User: A glutamate on one helix sits at the heart of this site on an archaeal protein, a putative PIN-family toxin component of a toxin-antitoxin system. How does the starting nanobody meet it?

Target: MRVVVDTNVLISALVGHGKPRRLLTELLERHQIVSSPQMLAEFVEVMSREKFAEVGRSRLASFLSILVRRATIVSVKHTRRVIAQDPEDDMVLSTALKASASCIVSGDEHLLGLKSFRGVKIVTVEEMLETLGPRTAAS

Starting nanobody: QLQLVESGGGLVQAGGSLRLSCTASGSTRMMGWFRQGPGKEREFVAVISIKRGKEYYVDSVKGRFTISRDNAKNTLYLQMNSLKSEDTAVYYCAAVAKGLDGYFYWGKGTRVTVSS

Predicted starting complex, target first:
Amino acid sequence: MRVVVDTNVLISALVGHGKPRRLLTELLERHQIVSSPQMLAEFVEVMSREKFAEVGRSRLASFLSILVRRATIVSVKHTRRVIAQDPEDDMVLSTALKASASCIVSGDEHLLGLKSFRGVKIVTVEEMLETLGPRTAAS
Amino acid sequence: QLQLVESGGGLVQAGGSLRLSCTASGSTRMMGWFRQGPGKEREFVAVISIKRGKEYYVDSVKGRFTISRDNAKNTLYLQMNSLKSEDTAVYYCAAVAKGLDGYFYWGKGTRVTVSS
């Protein structure tokens, strides 16, 4: 399936070892991550903030190399205010629509409050892991 | 709309140095370097956060390459030291324009050849 992963989930996957990291690994191995140049630019800028650990920053370069090779990067010519009041949320929604994604994985209450958007499901990390099934059963 | 012009490539012996330049025609949110070696896919080399100036490198160039930016000239640099034959590639400047535009813009590339 084609999945957009929002910036906060990507950050959690890079700095930790919990469910976001396991989900990201599953998506890279067996599914298709979808992104856009503007989402990647935002991700780099957020990871540059002083509060993020040196470990997370050192993993950023390896992750960017993997994303560029493995992800589908769609060009989004222009975003308009659609439903969300935040330009970053509008870019996530626009990327998902342009790429015909099945799901957006997010921890953002504003995005999650939509539940779905034009046939795209908006789910938490845990909900996405449930949808993909047990790791040992998926190969 | 955004145009990127690279320069600084050339032939250099292993252990040598080169400095690549890329001038952008407009404001950017992100600039970086990619490369494509003979028979290989295009790979990430380095990126710099325009807002905060933080630098990120692929592991194979860390400690040898330095990315930097001159804001006044809207120019991105890549200082490449201790060059190896594996660094032989066409080097591409990439940028994301400032604003809501969601495109990567690519330069035409500049060739770096590292001889043994």
């Amino acid at each position: 399936m084609r999945v957009v992963v929002d910036t906060n989930v990507l950050i959690s996957a890079l700095v930790g070892h919990g469910k976001p990291r396991r989900l990201l690994t599953e998506l890279l191995e067996r599914h298709q991550i979808v992104s856009s140049p503007q989402m990647l630019a935002e991700f780099v800028e957020v990871m540059s903030r002083e509060k993020f650990a040196e470990v997370g920053r050192s993993r950023l370069a390896s992750f960017l190399s993997i994303l560029v090779r493995r992800a589908t990067i769609v060009s989004v010519k222009h975003t308009r205010r659609v439903i969300a009041q935040d330009p970053e949320d509008d870019m996530v929604l626009s990327t998902a629509l342009k790429a015909s994604a099945s799901c957006i994985v997010s921890g953002d209450e504003h995005l999650l409050g939509l539940k779905s958007f034009r046939g795209v499901k908006i789910v938490t990390v845990e909900e996405m892991l449930e949808t993909l099934g047990p790791r040992t059963a998926a190969s | 709309q955004l145009q990127l012009v690279e320069s600084g490539g050339g032939l250099v012996q292993a252990g040598g140095s080169l400095r690549l330049s890329c001038t952008a025609s407009g404001s950017t949110r992100m600039m970086g370097w990619f490369r494509q070696g003979p028979g290989k896919e295009r790979e990430f080399v380095a990126v710099i956060s325009i807002k905060r100036g933080k630098e990120y490198y692929v592991d194979s160039v860390k400690g040898r390459f330095t990315i930097s930016r001159d804001n006044a000239k809207n120019t991105l640099y890549l200082q490449m030291n201790s060059l190896k034959s594996e660094d032989t590639a066409v080097y591409y400047c990439a940028a994301v324009a400032k604003g809501l535009d969601g495109y990567f813009y690519w330069g035409k590339g500049t060739r770096v050849t590292v001889s043994s």

Advisor: All structures and binding effects here are computed, not measured. Numbering runs sequentially along each chain, with no antibody scheme.

That glutamate, target E45, hydrogen-bonds with binder S49 and the backbone of binder I50 and K51. Nearby, the binder's M30, V96 and F104 cover a nonpolar patch formed by target P37, L40, A41, V44 and I73.

User: The first round mutates the binder with I50→N/Y56→L/L100→S. Besides I50's backbone bond, Y56 rests against target R57 and L60, while L100 only grazes the target. Does the variant retain less predicted affinity than its parent, the starting design?

Advisor: Yes, far less. No reliable pose emerges, so contacts cannot show which mutation is responsible. The parent stays.

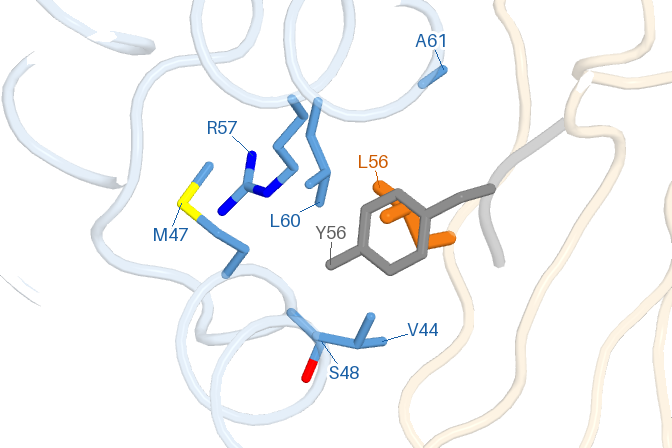
Y56→L near target V44, S48, R57 and L60, with the old side chain gray, the new one orange and target residues blue. Throughout, dashed lines are the polar contacts of just the one model drawn; a bond that most other predictions lack is treated as absent in the text.

User: Binder V47 brushes target V44 and L64, Y103 lies against target S75 and K77, and F104 against target P37, L40 and I73. Tighter or looser binding after V47→F/Y103→E/F104→M?

Advisor: Much looser, by prediction, so the mutations are dropped. The variant has no dependable placement, and their effects cannot be separated.

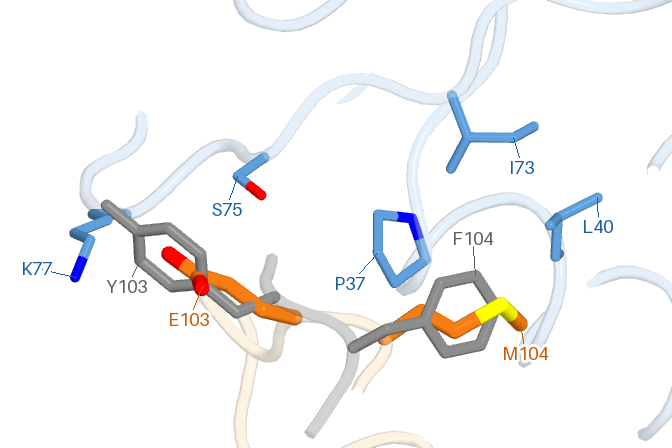
Y103→E/F104→M with target P37, L40, I73, S75 and K77.

User: Does V96→L/L100→N/Y103→N weaken binding? V96 sits against target P37 and A41, while L100 and Y103 lie along the target loop around K77.

Advisor: Yes, predicted binding falls sharply, and the parent stands. Without a credible pose, the cause remains open.

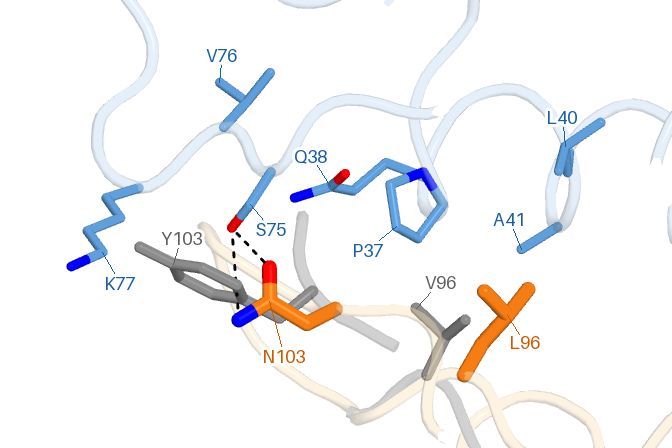
V96→L/Y103→N with target P37, A41, S75 and K77.

User: Say whether V96→I/L100→E/G102→P raises binding. V96 and L100 sit as before, and G102 shares a backbone-to-backbone hydrogen bond with target V76.

Advisor: It doesn't; it lowers predicted binding greatly, and nothing is kept. There is no trustworthy pose. Proline lacks a backbone NH and may disturb that pairing, but this round does not isolate it.

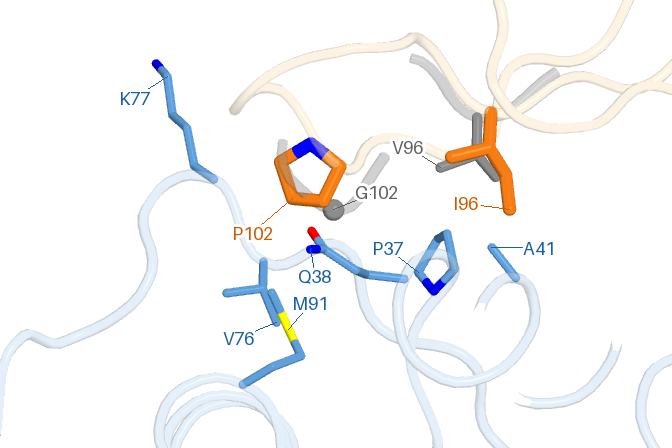
V96→I/G102→P with target P37, Q38, A41 and V76.

User: Binder R52 leans on target S48 and R49, D101 skims target Q38, V76 and K77, and G102 has its backbone bond. Is R52→D/D101→Y/G102→Y predicted to improve on the parent?

Advisor: No, it is a large predicted step backward and is discarded. The binder cannot be placed with confidence, so no single mutation takes the blame.

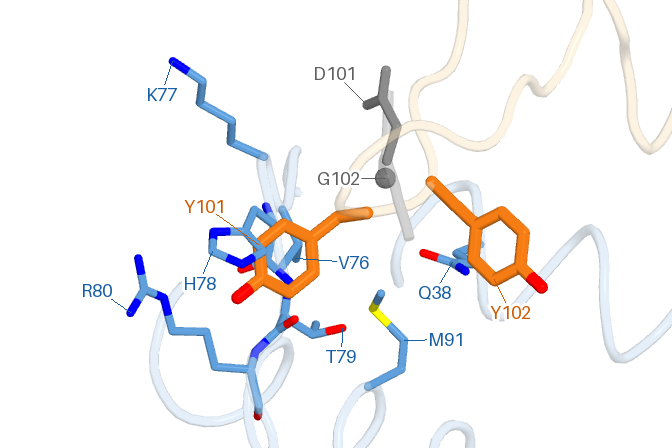
D101→Y/G102→Y laid onto the parent's pose, near target Q38, V76, K77 and M91.

User: Is binding impaired by R52→Y alone? The arginine touches target S48 and R49, bringing two positive charges close.

Advisor: Not at all; predicted binding is greatly enhanced, and this becomes the parent. Y52 lies against target E45, S48 and R49. Binder R29 also gains a salt bridge to target E45, a hydrogen bond to Q38 and contact with E42. The neutral ring probably relieves charge repulsion while offering a broad packing surface.

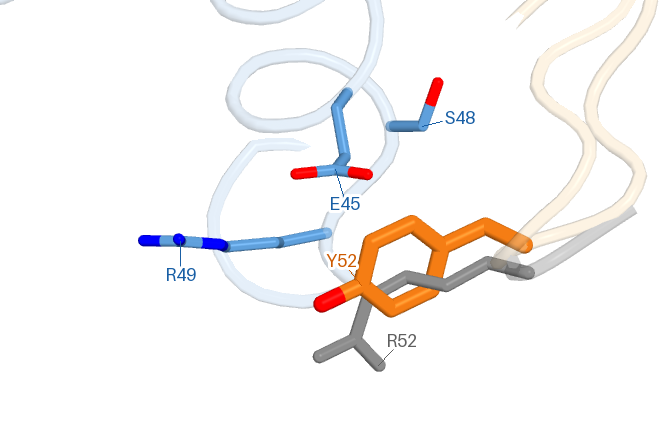
R52→Y with target E45, S48 and R49.

User: G102→P alone replaces the glycine paired with the backbone of target V76. Does this variant retain less affinity than the new parent?

Advisor: Yes, it is predicted to retain far less, so the parent is unchanged. P102 touches target V76 and K77, but the hydrogen bond is gone, as is some packing on target E42, V44 and E45. In this pose, the backbone pairing seems worth more than proline's contacts.

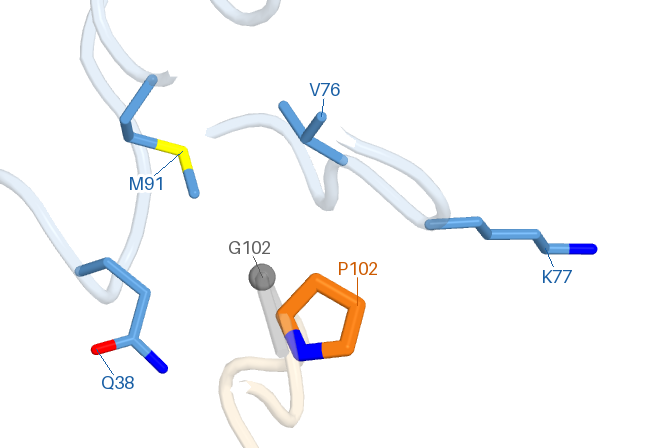
G102→P with target Q38, V76, K77 and M91.

User: Tighter or looser after Y56→L/D101→N/Y103→G? In the parent, Y56 contacts target V44, R57 and L60 and hydrogen-bonds to S48. D101 has a backbone hydrogen bond with target Q38, and Y103 rests on target K77.

Advisor: Tighter, the prediction says, and all three carry forward. The pose shifts: L56 keeps target R57 and L60, N101 has no stable contact, and G103 just brushes target P37. Binder E41 gains a salt bridge with target R69, and binder M30 reaches target E45, though binder R29 and K51 lose contacts. Shedding two bulky rings may let the binder settle differently, but no mutation earns the credit alone.

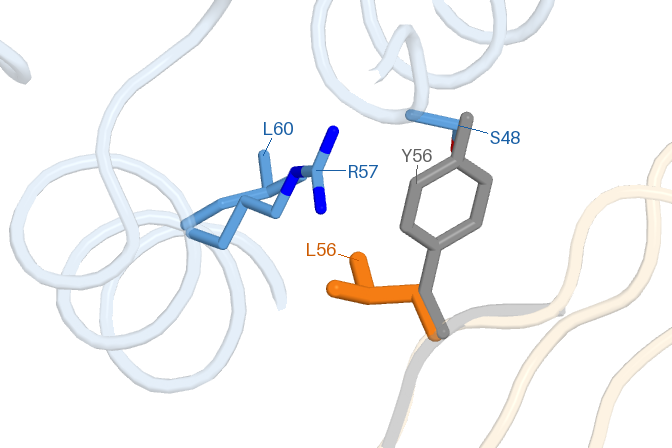
Y56→L with target S48, R57 and L60, the old binder laid onto the new pose.

User: Does S49→V/V96→I/G102→P weaken binding? S49 now only grazes target E45, V96 still meets target P37 and A41, and G102 lightly touches target P37, Q38 and S75.

Advisor: No, it strengthens predicted binding and gives the next parent. V49 nestles against target E45 and S48, and the longer I96 adds target L40. P102 contacts target Q38 and makes a backbone hydrogen bond with S75. Proline is probably tolerated now because the shifted parent has no bond from G102 to target V76 left to lose. Which mutation drives the gain is unresolved.

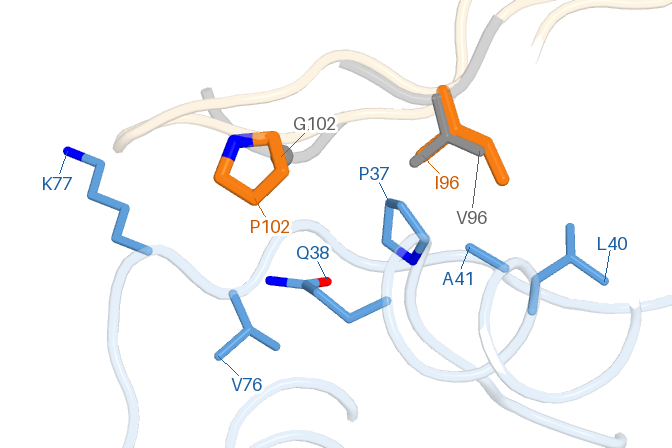
V96→I/G102→P with target P37, Q38, L40 and A41.

User: Binder M30 covers target A41, V44 and E45. K54 touches target S48 and forms a salt bridge with E50, and L100 hardly reaches target K77. Say whether M30→L/K54→V/L100→E raises binding.

Advisor: It doesn't; computed binding is about flat, and the parent stays. L30 keeps target A41 and V44, V54 meets target S48 and R57 without the salt bridge, and E100 finds no lasting partner. Gains and losses across the interface may cancel.

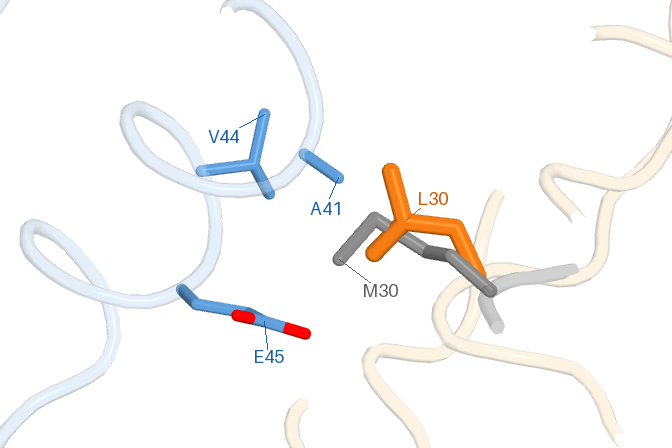
M30→L with target A41, V44 and E45.

User: Binder Y52 lies against target E45 and R49 and hydrogen-bonds to the latter. Is Y52→F predicted to be an improvement on the parent?

Advisor: No, the two are predicted to be roughly equal, and tyrosine stays. F52 keeps only target E45, which suggests the hydroxyl and the bond to target R49 are dispensable.

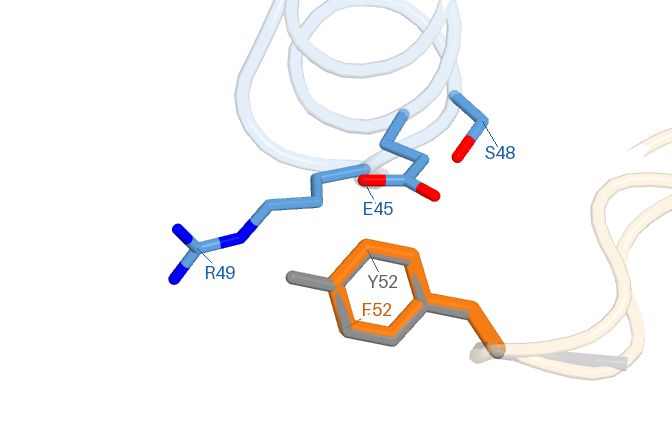
Y52→F with target E45, S48 and R49.

User: Is binding impaired by L56→D? The leucine currently rests on target S48.

Advisor: Yes, severely impaired in the prediction, with no convincing pose, so leucine remains. A likely reason is the cost of partly burying a short, charged side chain near target V44 and L60.

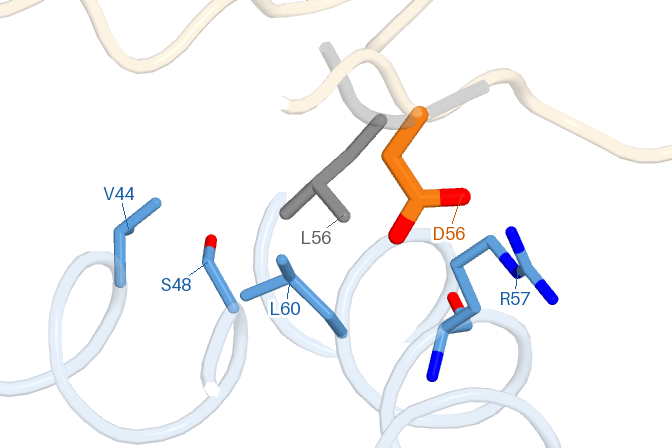
L56→D with target V44, S48, R57 and L60.

User: M30→F/L56→S/G103→S changes the methionine on target A41, V44 and E45, the leucine on target S48 and the glycine grazing target P37. Does it retain less affinity than the parent?

Advisor: Yes, much less predicted affinity, and it is set aside. No reliable pose is available to explain it. A rigid ring might crowd the helix, or serine might give up useful nonpolar bulk, but neither is tested alone.

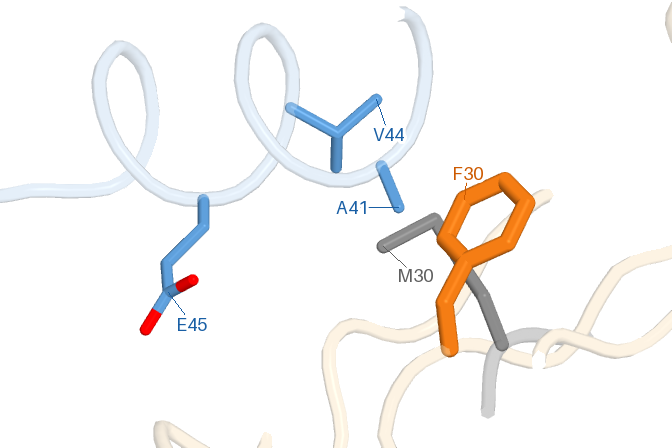
M30→F with target A41, V44 and E45.

User: Binder F104 now leans on target V68. Tighter or looser after F104→L?

Advisor: Neither, really, as modelled, so the parent holds. L104 meets target I73 instead, and binder P102 loses its contact with target Q38. Either hydrophobic side chain appears to serve here.

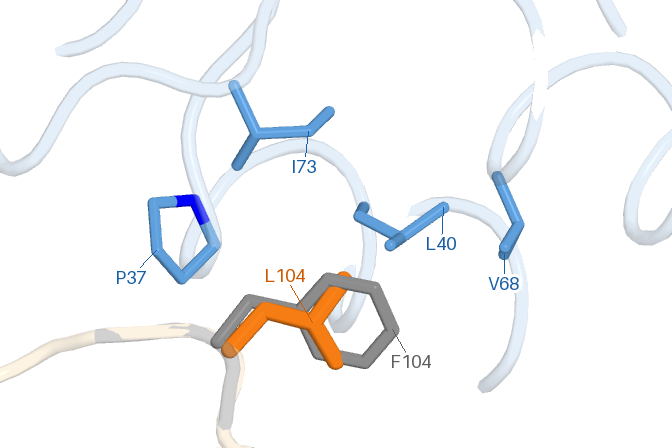
F104→L with target P37, L40, V68 and I73.

User: Does K51→D/Y52→F/G103→N weaken binding? K51 and Y52 both touch target E45, Y52 also bonds to target R49, and G103 skims target P37.

Advisor: Yes, predicted binding drops steeply, and the variant is not kept. Neither D51 nor F52 holds a steady contact, and N103 still only skims target P37. The salt bridge to target E50 and the backbone bond to target S75 disappear. Since Y52→F alone is tolerated, repulsion between binder D51 and target E45 is a plausible cause, though N103 or the combination could contribute.

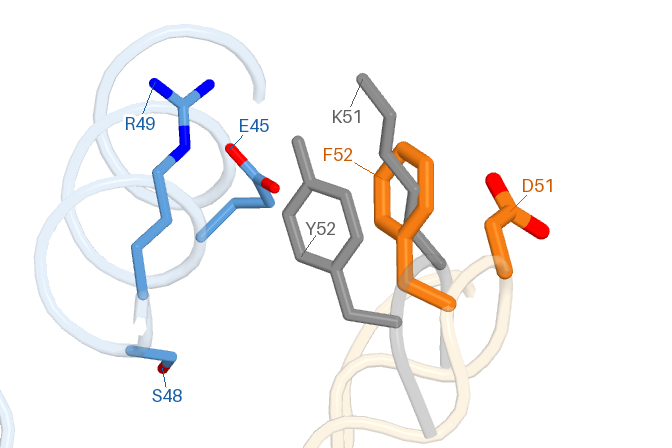
K51→D/Y52→F with target E45, S48 and R49.

User: Which design comes out best overall?

Advisor: The one from round nine, carrying S49→V/R52→Y/Y56→L/V96→I/D101→N/G102→P/Y103→G. It is predicted to bind far better than the start, with a confidently modelled interface.

Its sequence: QLQLVESGGGLVQAGGSLRLSCTASGSTRMMGWFRQGPGKEREFVAVIVIKYGKELYVDSVKGRFTISRDNAKNTLYLQMNSLKSEDTAVYYCAAIAKGLNPGFYWGKGTRVTVSS

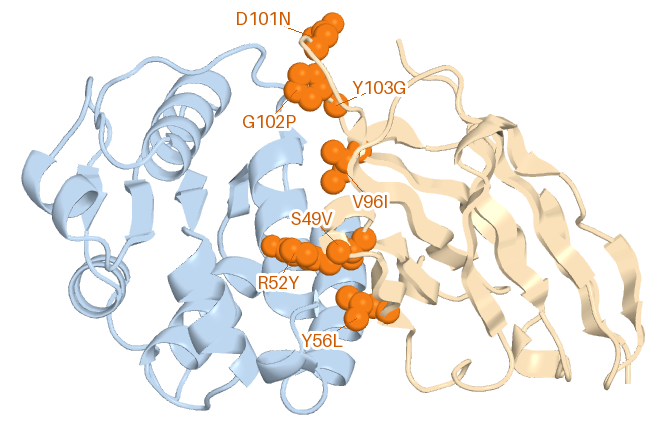
The final complex, with the target pale blue, the binder pale orange and side chains that differ from the start as orange spheres.

User: What does this target want from a binder?

Advisor: The predictions favor surrounding target E45 with packing from binder M30, V49, K51 and Y52, plus a salt bridge from R29. The clearest single gain is a neutral aromatic at binder position 52, beside target R49: tyrosine beats arginine, and phenylalanine later does about as well as tyrosine.

They also favor hydrophobic side chains along the target's helices. Methionine or leucine at binder 30 covers target A41 and V44, and isoleucine at 96 covers target P37, L40 and A41. Leucine suits binder 56, and phenylalanine or leucine suits 104. Binder F34, F44 and W106, never varied, cover target A61, L64 and V68.

They disfavor aspartate at binder 56 and, less certainly, an acid at 51 or a ring at 30. At binder 102 the choice appears to depend on pose: proline fits the shifted arrangement, but is best avoided while glycine pairs with the backbone of target V76.